# Design review: a minibinder against glutathione transferase

The target was a glutathione transferase from Mesangiospermae.

Target sequence: MSSYVAEKFKGSNGCDLLRTQNLKEAALVKTWMEVESQQFSPAISPIFYQLYIEPMRGGSPNQAIIDENSEKLGKVLDVYEKKLSSSKYLAGDFYSLADLHHLPYIYYLMKTPSAKLINERPHVKAWWEDISSRPAFTKVVPGLTLGEK

Starting binder sequence: DDSDDELIRFLTFHFVIRFAQYAIAFLEVRGPGLTLEEIKRNPEFQEAMEQDIREALRRFRDDDDDDD

Co-folded model of the target and the binder:
């Protein structure tokens, strides 16, 4: 799990993606990681599977599954939009593992017509542009090649 | 069969999404001087990914009924 990496190496250069030195911040990080795992991931994963995985297996995307889960994802993003209108990142005014976990999912979503779900929400869009501009992510992007041909 | 399809989707999810999450986290905490190739070859990173895959497979086999 990526939290294993964050915990094991947090002291190497002072970076602490879990905010373990501040009990309130650490609790907020865990809270928003739960929102990602319980609400965001279950909504976006079926869209990802239909658009990227089904074609790899010789199948065709099921638009009904995409539409249903786009509605669910939109509701999750409405919660994010409200939170991000008063906070720079999900867990607070600091970047954390809660934000980081969204990066590969949203990267692939933005290459599809479902990008509108992000782009129509100004604070979610600004948040995506901020977190996706980080050097750690931009160095990984060349390896995110699913669906390219 | 359908159980093979679920396993393939599960494993693809791990290689596409979880690998990226781990790599980004590793770069954030180890610093900006590393390249993706250096991370992919790092023994600590490889061990972490292997442990994550083994744990995920264990949970997948334990949750292989009507639950997500």
């Amino acid at each position: 799990m990526s939290s294993y990496v964050a915990e094991k190496f947090k002291g190497s250069n002072g970076c602490d993606l879990l905010r373990t030195q501040n009990l309130k911040e650490a609790a907020l990080v865990k809270t928003w990681m739960e929102v990602e795992s319980q609400q965001f991931s279950p909504a976006i994963s079926p869209i990802f599977y239909q658009l990227y995985i089904e074609p790899m297996r010789g199948g065709s995307p099921n638009q009904a599954i995409i539409d249903e889960n786009s509605e669910k994802l939109g509701k999750v993003l409405d919660v994010y939009e409200k939170k991000l209108s008063s906070s720079k990142y999900l867990a607070g005014d600091f970047y954390s593992l809660a934000d980081l976990h969204h990066l590969p999912y949203i990267y692939y979503l933005m290459k599809t017509p479902s990008a509108k779900l992000i782009n129509e929400r100004p604070h979610v869009k600004a948040w995506w542009e901020d977190i996706s501009s980080r050097p750690a992510f931009t160095k990984v992007v060349p390896g995110l090649t699913l669906g390219e041909k | 069969d359908d159980s093979d399809d679920e396993l393939i989707r599960f494993l693809t999810f791990h290689f596409v999404i979880r690998f990226a999450q781990y790599a980004i986290a590793f770069l954030e905490v180890r610093g900006p001087g590393l390249t993706l190739e250096e991370i992919k070859r790092n023994p600590e990173f490889q061990e972490a990914m292997e442990q994550d895959i083994r744990e995920a497979l264990r949970r997948f086999r334990d949750d292989d009924d009507d639950d997500d």

All structures and effects on binding described here were computed, and none was measured in an experiment.

## 1. V16->A + I17->A

In the starting design, the first reference, V16 on binder helix 1 touched target F48, Y108 and L146, while binder I17 lay against target P104 and Y105. The variant was predicted to bind more weakly. A16 kept only target L146 and A17 only Y105, suggesting that the alanines left hydrophobic surface uncovered.

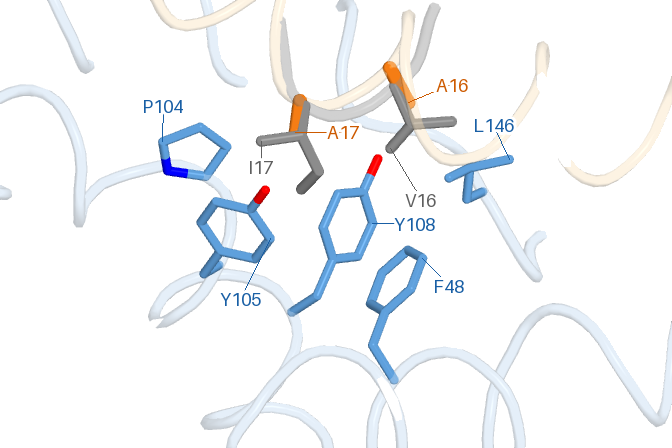
V16->A and I17->A near target F48, P104, Y105, Y108 and L146, with old side chains gray, new ones orange and target residues blue. The close-ups each come from a single predicted structure, whose polar contacts are dashed; the discussion ignores those that don't recur across predictions.

## 2. F13->W

Binder F13, on helix 1, contacted target Y49 and Y105. Tryptophan left predicted binding about the same and was not kept. The larger ring retained target Y105 and exchanged Y49 for S45, F48 and I53, apparently an even trade.

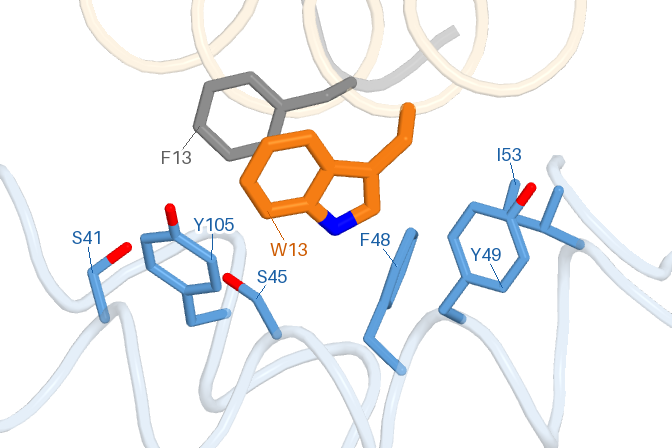
F13->W among target S45, F48, Y49, I53 and Y105.

## 3. V16->I + E44->D

Binder V16 touched target F48, Y108 and L146, and E44 on binder helix 3 touched target F9. The pair was computed to be neutral, so the reference stood. I16 lost target F48, while D44 kept target F9 and added a salt bridge to K8. Gain and loss may have cancelled.

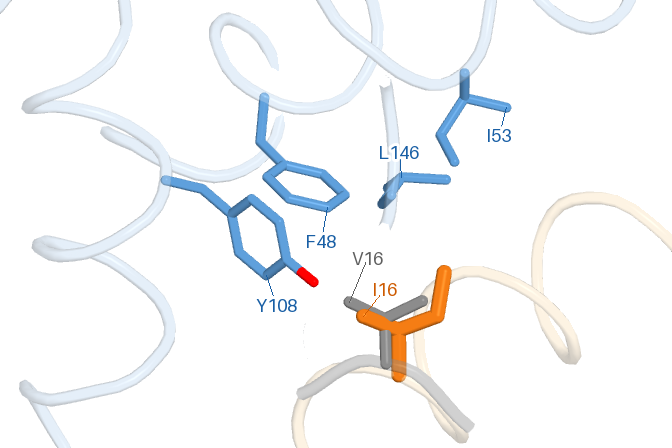
V16->I beside target F48, Y108 and L146.

## 4. D5->I

Binder D5, early in helix 1, formed a salt bridge with target R57. Predicted binding hardly changed, and the mutation was dropped. Isoleucine made no lasting target contact, implying that the bridge contributed little, as is common for charge pairs exposed to water.

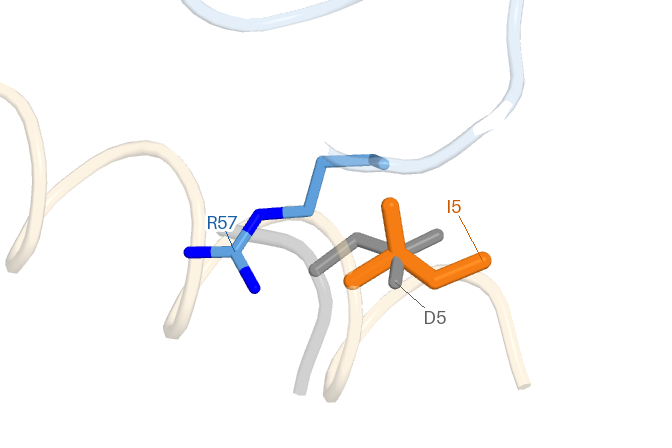
D5->I with target R57.

## 5. R18->A + A20->F

On binder helix 1, R18 touched target M1 and A20 touched target P104. These mutations were computed to be unfavorable. A18 lost its contact, whereas F20 kept target P104 and also reached V140, G143 and L144. The ring may have crowded the interface, or the missing arginine may have mattered.

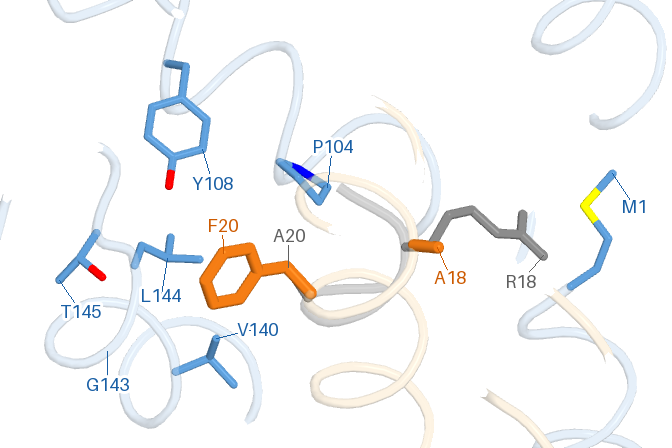
R18->A and A20->F with target M1, P104, V140, G143 and L144.

## 6. A20->S + L34->M

Binder A20 rested against target P104, and binder loop residue L34 had a backbone hydrogen bond with target K139. The variant was predicted to bind much like the reference and was set aside. S20 retained its contact, but M34 only grazed target K139. A small polar side chain seemed acceptable at position 20.

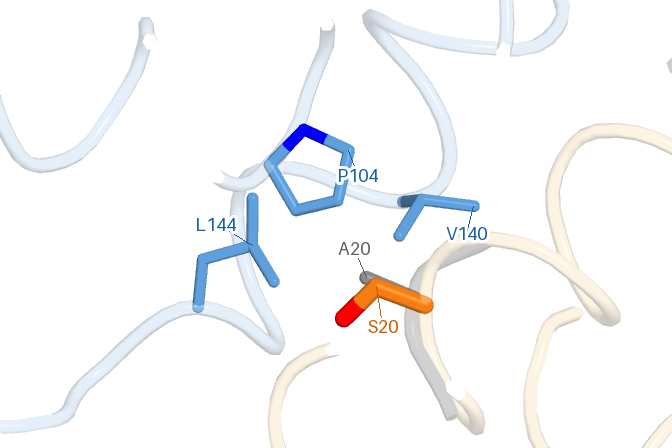
A20->S near target P104, V140 and L144.

## 7. R9->Q

Binder R9, on helix 1, leaned against target I53. The mutation was computed to be neutral and was not adopted. Glutamine met target Y49 instead, while binder F13 lost that same partner, so the contacts appeared merely to have been redistributed.

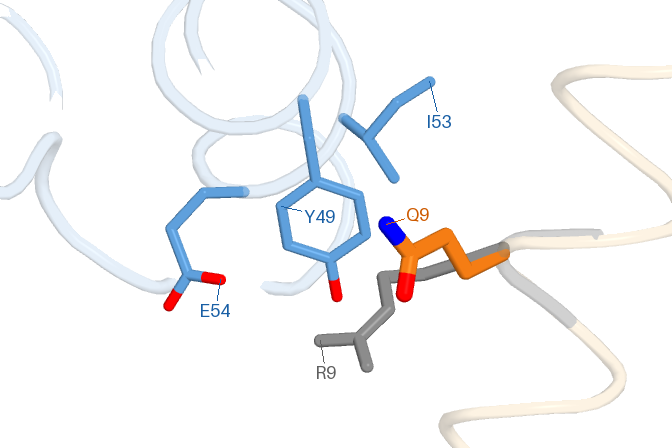
R9->Q beside target Y49, I53 and E54.

## 8. I24->Y + D52->S

I24 on binder helix 1 sat in a pocket of target L100, L103, P104, A136, F137 and V140, and binder D52 touched target M1. The variant was predicted to bind far more weakly. Y24 hydrogen-bonded to target Y95 and the I131 backbone but lost P104 and V140. Binder E28 lost target Y95, and S52 scarcely reached target M1. Tyrosine was probably too bulky, though its effect was not isolated.

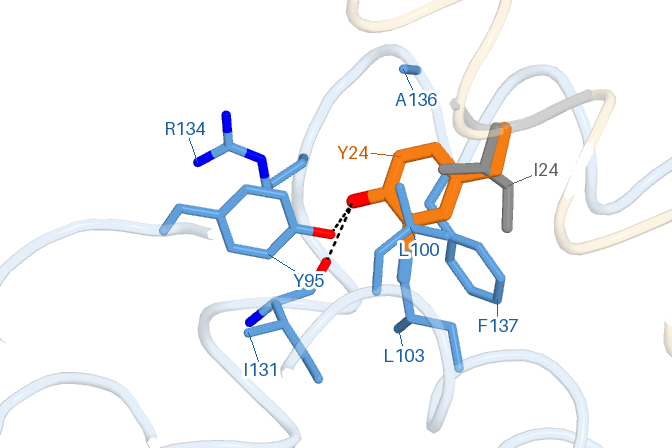
I24->Y among target Y95, L100, L103, I131, A136 and F137.

## 9. L27->V + P32->Q

L27, late in binder helix 1, touched target A136 and K139, and binder loop residue P32 had a backbone hydrogen bond with that lysine. Computed binding was essentially unchanged, and the reference stayed. Both replacements preserved these contacts, plausibly because valine remained hydrophobic and the backbone bond needed no particular side chain.

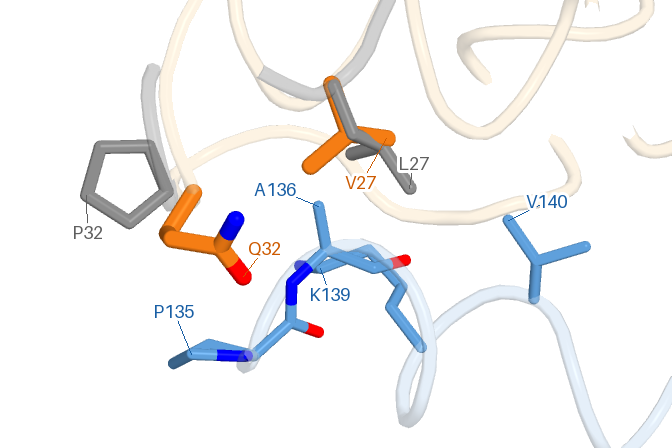
L27->V and P32->Q near target P135, A136, K139 and V140.

## 10. V29->T

Binder V29, near the end of helix 1, touched target F9 and L17 and had a backbone hydrogen bond with N13. The variant was predicted to bind more tightly and became the reference. Threonine, similar to valine in shape, kept target F9 and L17, although the backbone bond was absent from this model. Its hydroxyl may have suited a partly exposed site, but the contacts did not explain the gain.

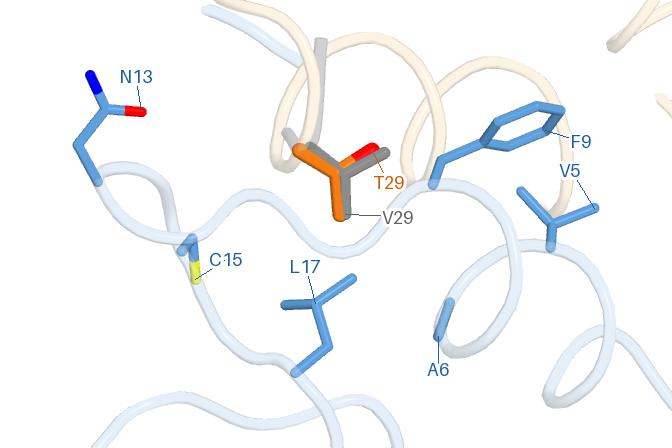
V29->T beside target F9, N13 and L17.

## 11. E28->R

Binder E28, on helix 1, contacted target L17, Y95 and A136 and formed a salt bridge with R134. The charge reversal was computed to be strongly unfavorable. The variant could not be placed reliably on the target, leaving its contacts unknown. Repulsion from target R134 and the extra length of arginine were likely causes.

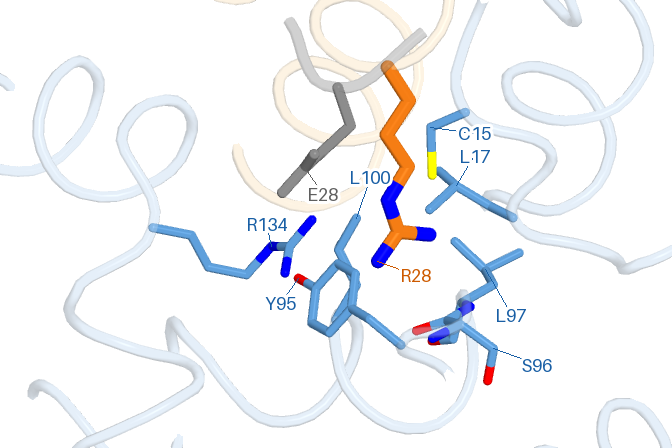
E28->R, overlaid on the earlier design's pose, near target L17, Y95 and R134.

## 12. Q21->M + A23->S

Midway along binder helix 1, Q21 touched target H101 and P104 and hydrogen-bonded to the H101 backbone, while binder A23 brushed target V140. With no clear change in predicted binding, the pair was not kept. M21 lost the hydrogen bond but added target Y105, and S23 stayed marginal. Nonpolar contact may have compensated, as may a new salt bridge between binder R9 and target E54.

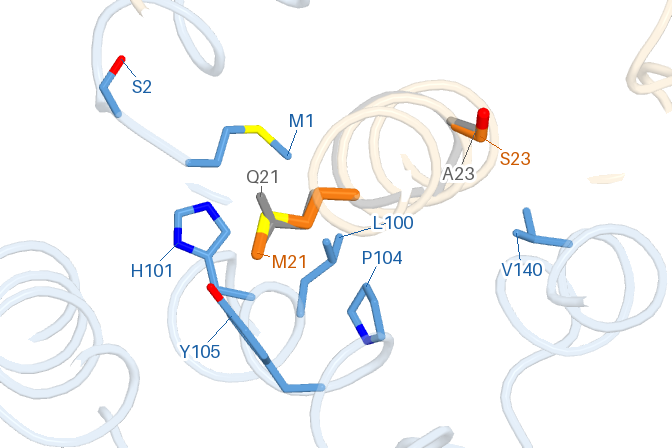
Q21->M and A23->S with target H101, P104, Y105 and V140.

## 13. D5->E + Y22->L

In the reference's helix 1, D5 paired with target R57 and Y22 touched target V5. The mutations were computed to be neutral and went no further. E5 kept the salt bridge and L22 kept the valine contact, suggesting that position 22 did not need an aromatic ring.

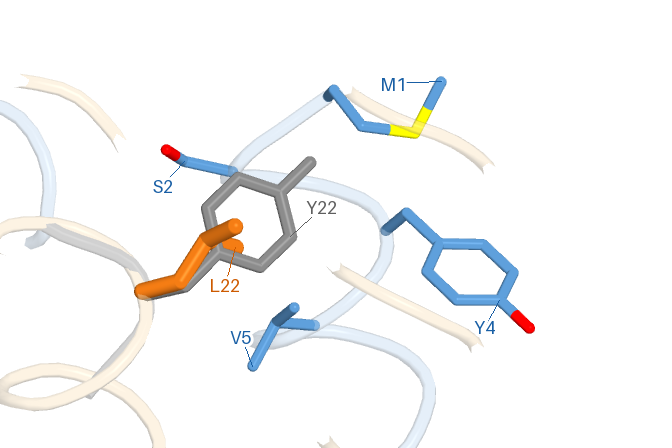
Y22->L near target M1, S2, Y4 and V5.

## 14. F13->Q + L36->M

Binder F13 lay against target S45 and F48 in the reference, and L36 on binder helix 2 had no lasting target contact. The pair was computed to be favorable and joined T29 in the new reference. Q13 hydrogen-bonded to target Y105 and to the side chain and backbone of S45, while touching F48 and I53. M36 reached target K139 and V140. The polar pairing, the added hydrophobic contact or both could have produced the gain.

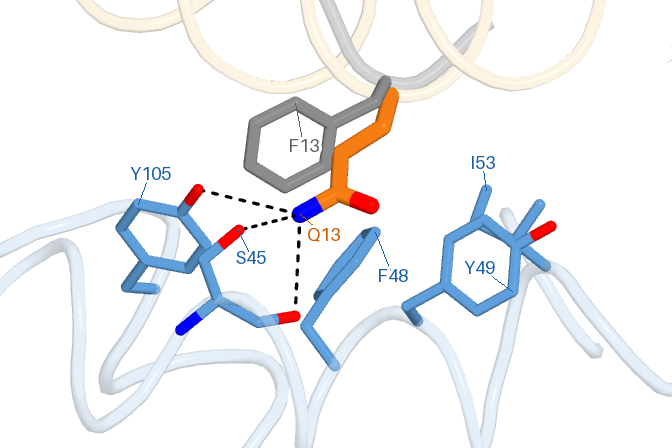
F13->Q among target S45, F48, I53 and Y105.

## 15. R18->E + E47->Y

Binder R18 touched target M1, and E47 on binder helix 3 formed a salt bridge with target K8. This variant was predicted to bind much more weakly. E18 hardly reached its partner, Y47 made no stable contact, and binder R9 lost its contacts with target I53 and R57. The broken bridge or a shift of helix 1 might have been responsible.

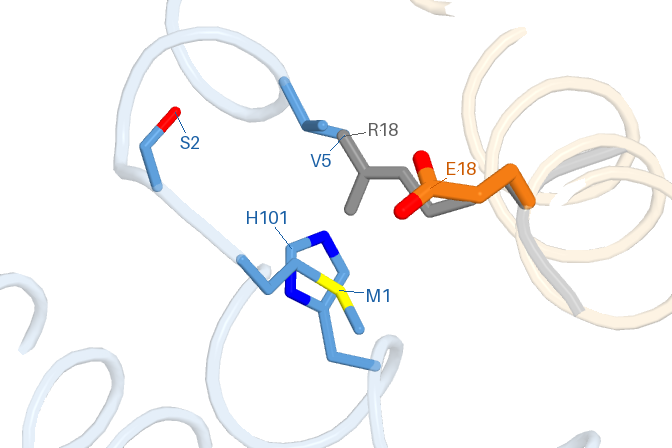
R18->E near target M1, S2, V5 and H101.

## 16. I17->S + F26->M

On binder helix 1, I17 contacted target F48, P104 and Y105, and F26 contacted target F9. The combination was computed to be highly unfavorable. M26 kept its partner, but S17 retained only target Y105, and binder Q13 lost its hydrogen bonds to the target S45 and Y105 side chains. Isoleucine had probably both covered this hydrophobic patch and supported the neighboring polar contacts, although a cost from M26 could not be excluded.

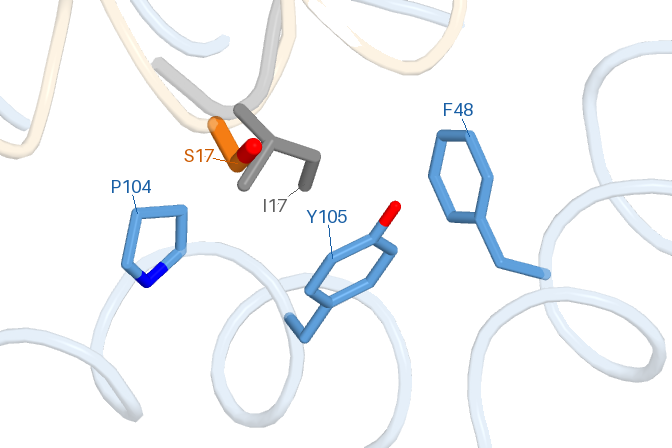
I17->S against target F48, P104 and Y105.

## 17. V16->A + R18->Q

Binder V16 touched target Y108 and L146, and binder R18 touched target M1. The variant was predicted to bind more weakly than the reference. Both new residues only skimmed the target, and binder Q13 lost hydrogen bonds to target Y105 and the S45 backbone. Looser packing was a plausible cause, consistent with variants 1, 5 and 15, but neither position was ever mutated alone.

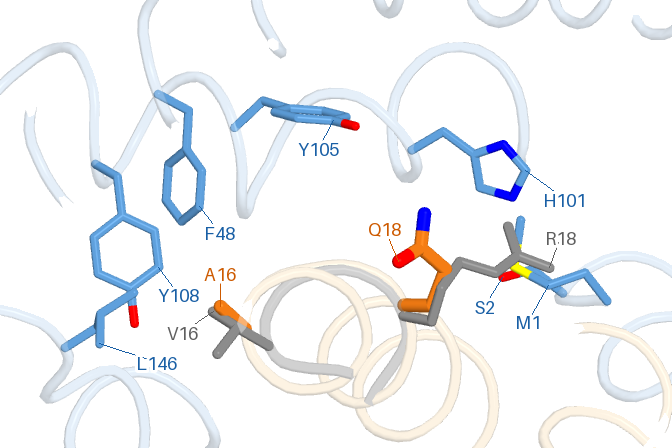
V16->A and R18->Q with target M1, F48, Y105, Y108 and L146.

## 18. I24->T + P32->V

Binder I24 contacted target L100, L103, A136, F137 and V140, while binder P32 touched target P135 and had a backbone hydrogen bond with K139. Predicted to bind more tightly, the variant became the reference. T24 kept only target L100, A136 and F137, whereas V32 preserved the loop contacts and added target A136. A smaller residue at 24 may have eased the fit, or valine may have seated the loop better.

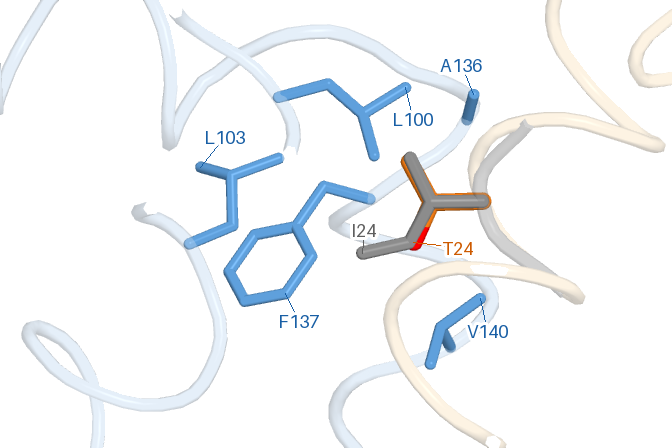
I24->T among target L100, L103, A136, F137 and V140.

## 19. S3->A

Binder S3, at the start of helix 1, had no persistent target contact. The mutation was computed to be neutral and was not retained. Alanine made no such contact either, so the position was presumably too distant to matter.

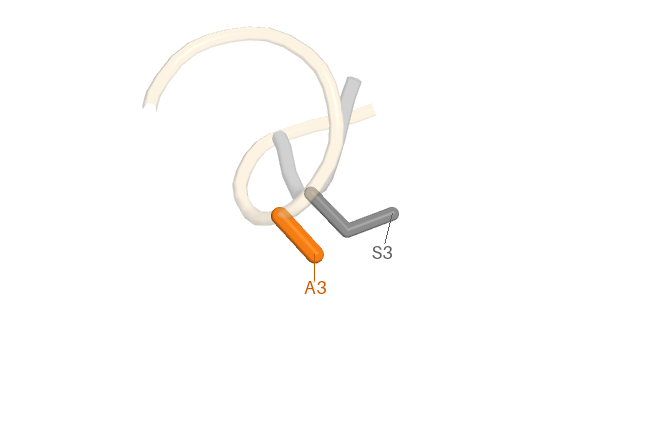
S3->A, with no target residue close enough to be drawn.

## The best design and what the predictions favored

Variant 18 was the best design, carrying F13->Q + I24->T + V29->T + P32->V + L36->M. It was predicted to bind far more tightly than the starting design, and its interface was modelled with confidence.

Final binder sequence: DDSDDELIRFLTQHFVIRFAQYATAFLETRGVGLTMEEIKRNPEFQEAMEQDIREALRRFRDDDDDDD

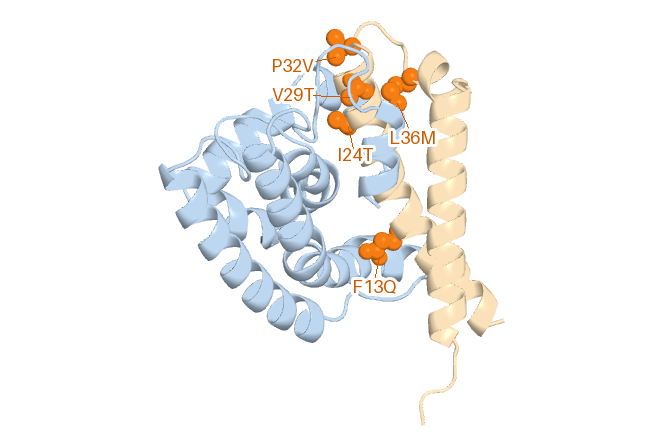
The final complex, with the target pale blue, the binder pale orange and side chains that differ from the start as orange spheres.

The predictions favored an interface carried by binder helix 1. Branched hydrophobic residues suited binder position 16, against target Y108 and L146, and position 17, against target F48, P104 and Y105. Glutamate at binder position 28, paired with target R134, had the clearest support from a single mutation. Threonine at 29, beside target F9 and L17, gave the only gain traceable to one change.

The other preferences came in pairs. Binder Q13, hydrogen-bonded to target S45, was favored together with binder M36 against target K139 and V140. A compact T24 facing target L100, A136 and F137 was favored together with V32 in the binder loop. Binder positions 3, 5, 9, 21, 22 and 27 tolerated the substitutions tried.

The predictions argued against a positive charge at binder position 28. With less certainty, because the mutations were paired, they also disfavored small residues at 16 and 17, aromatic rings at 20 and 24, and replacing binder R18 or breaking the bridge from binder E47 to target K8. Side chains sized to their sites generally fared better in the models than bulky ones that reached new partners.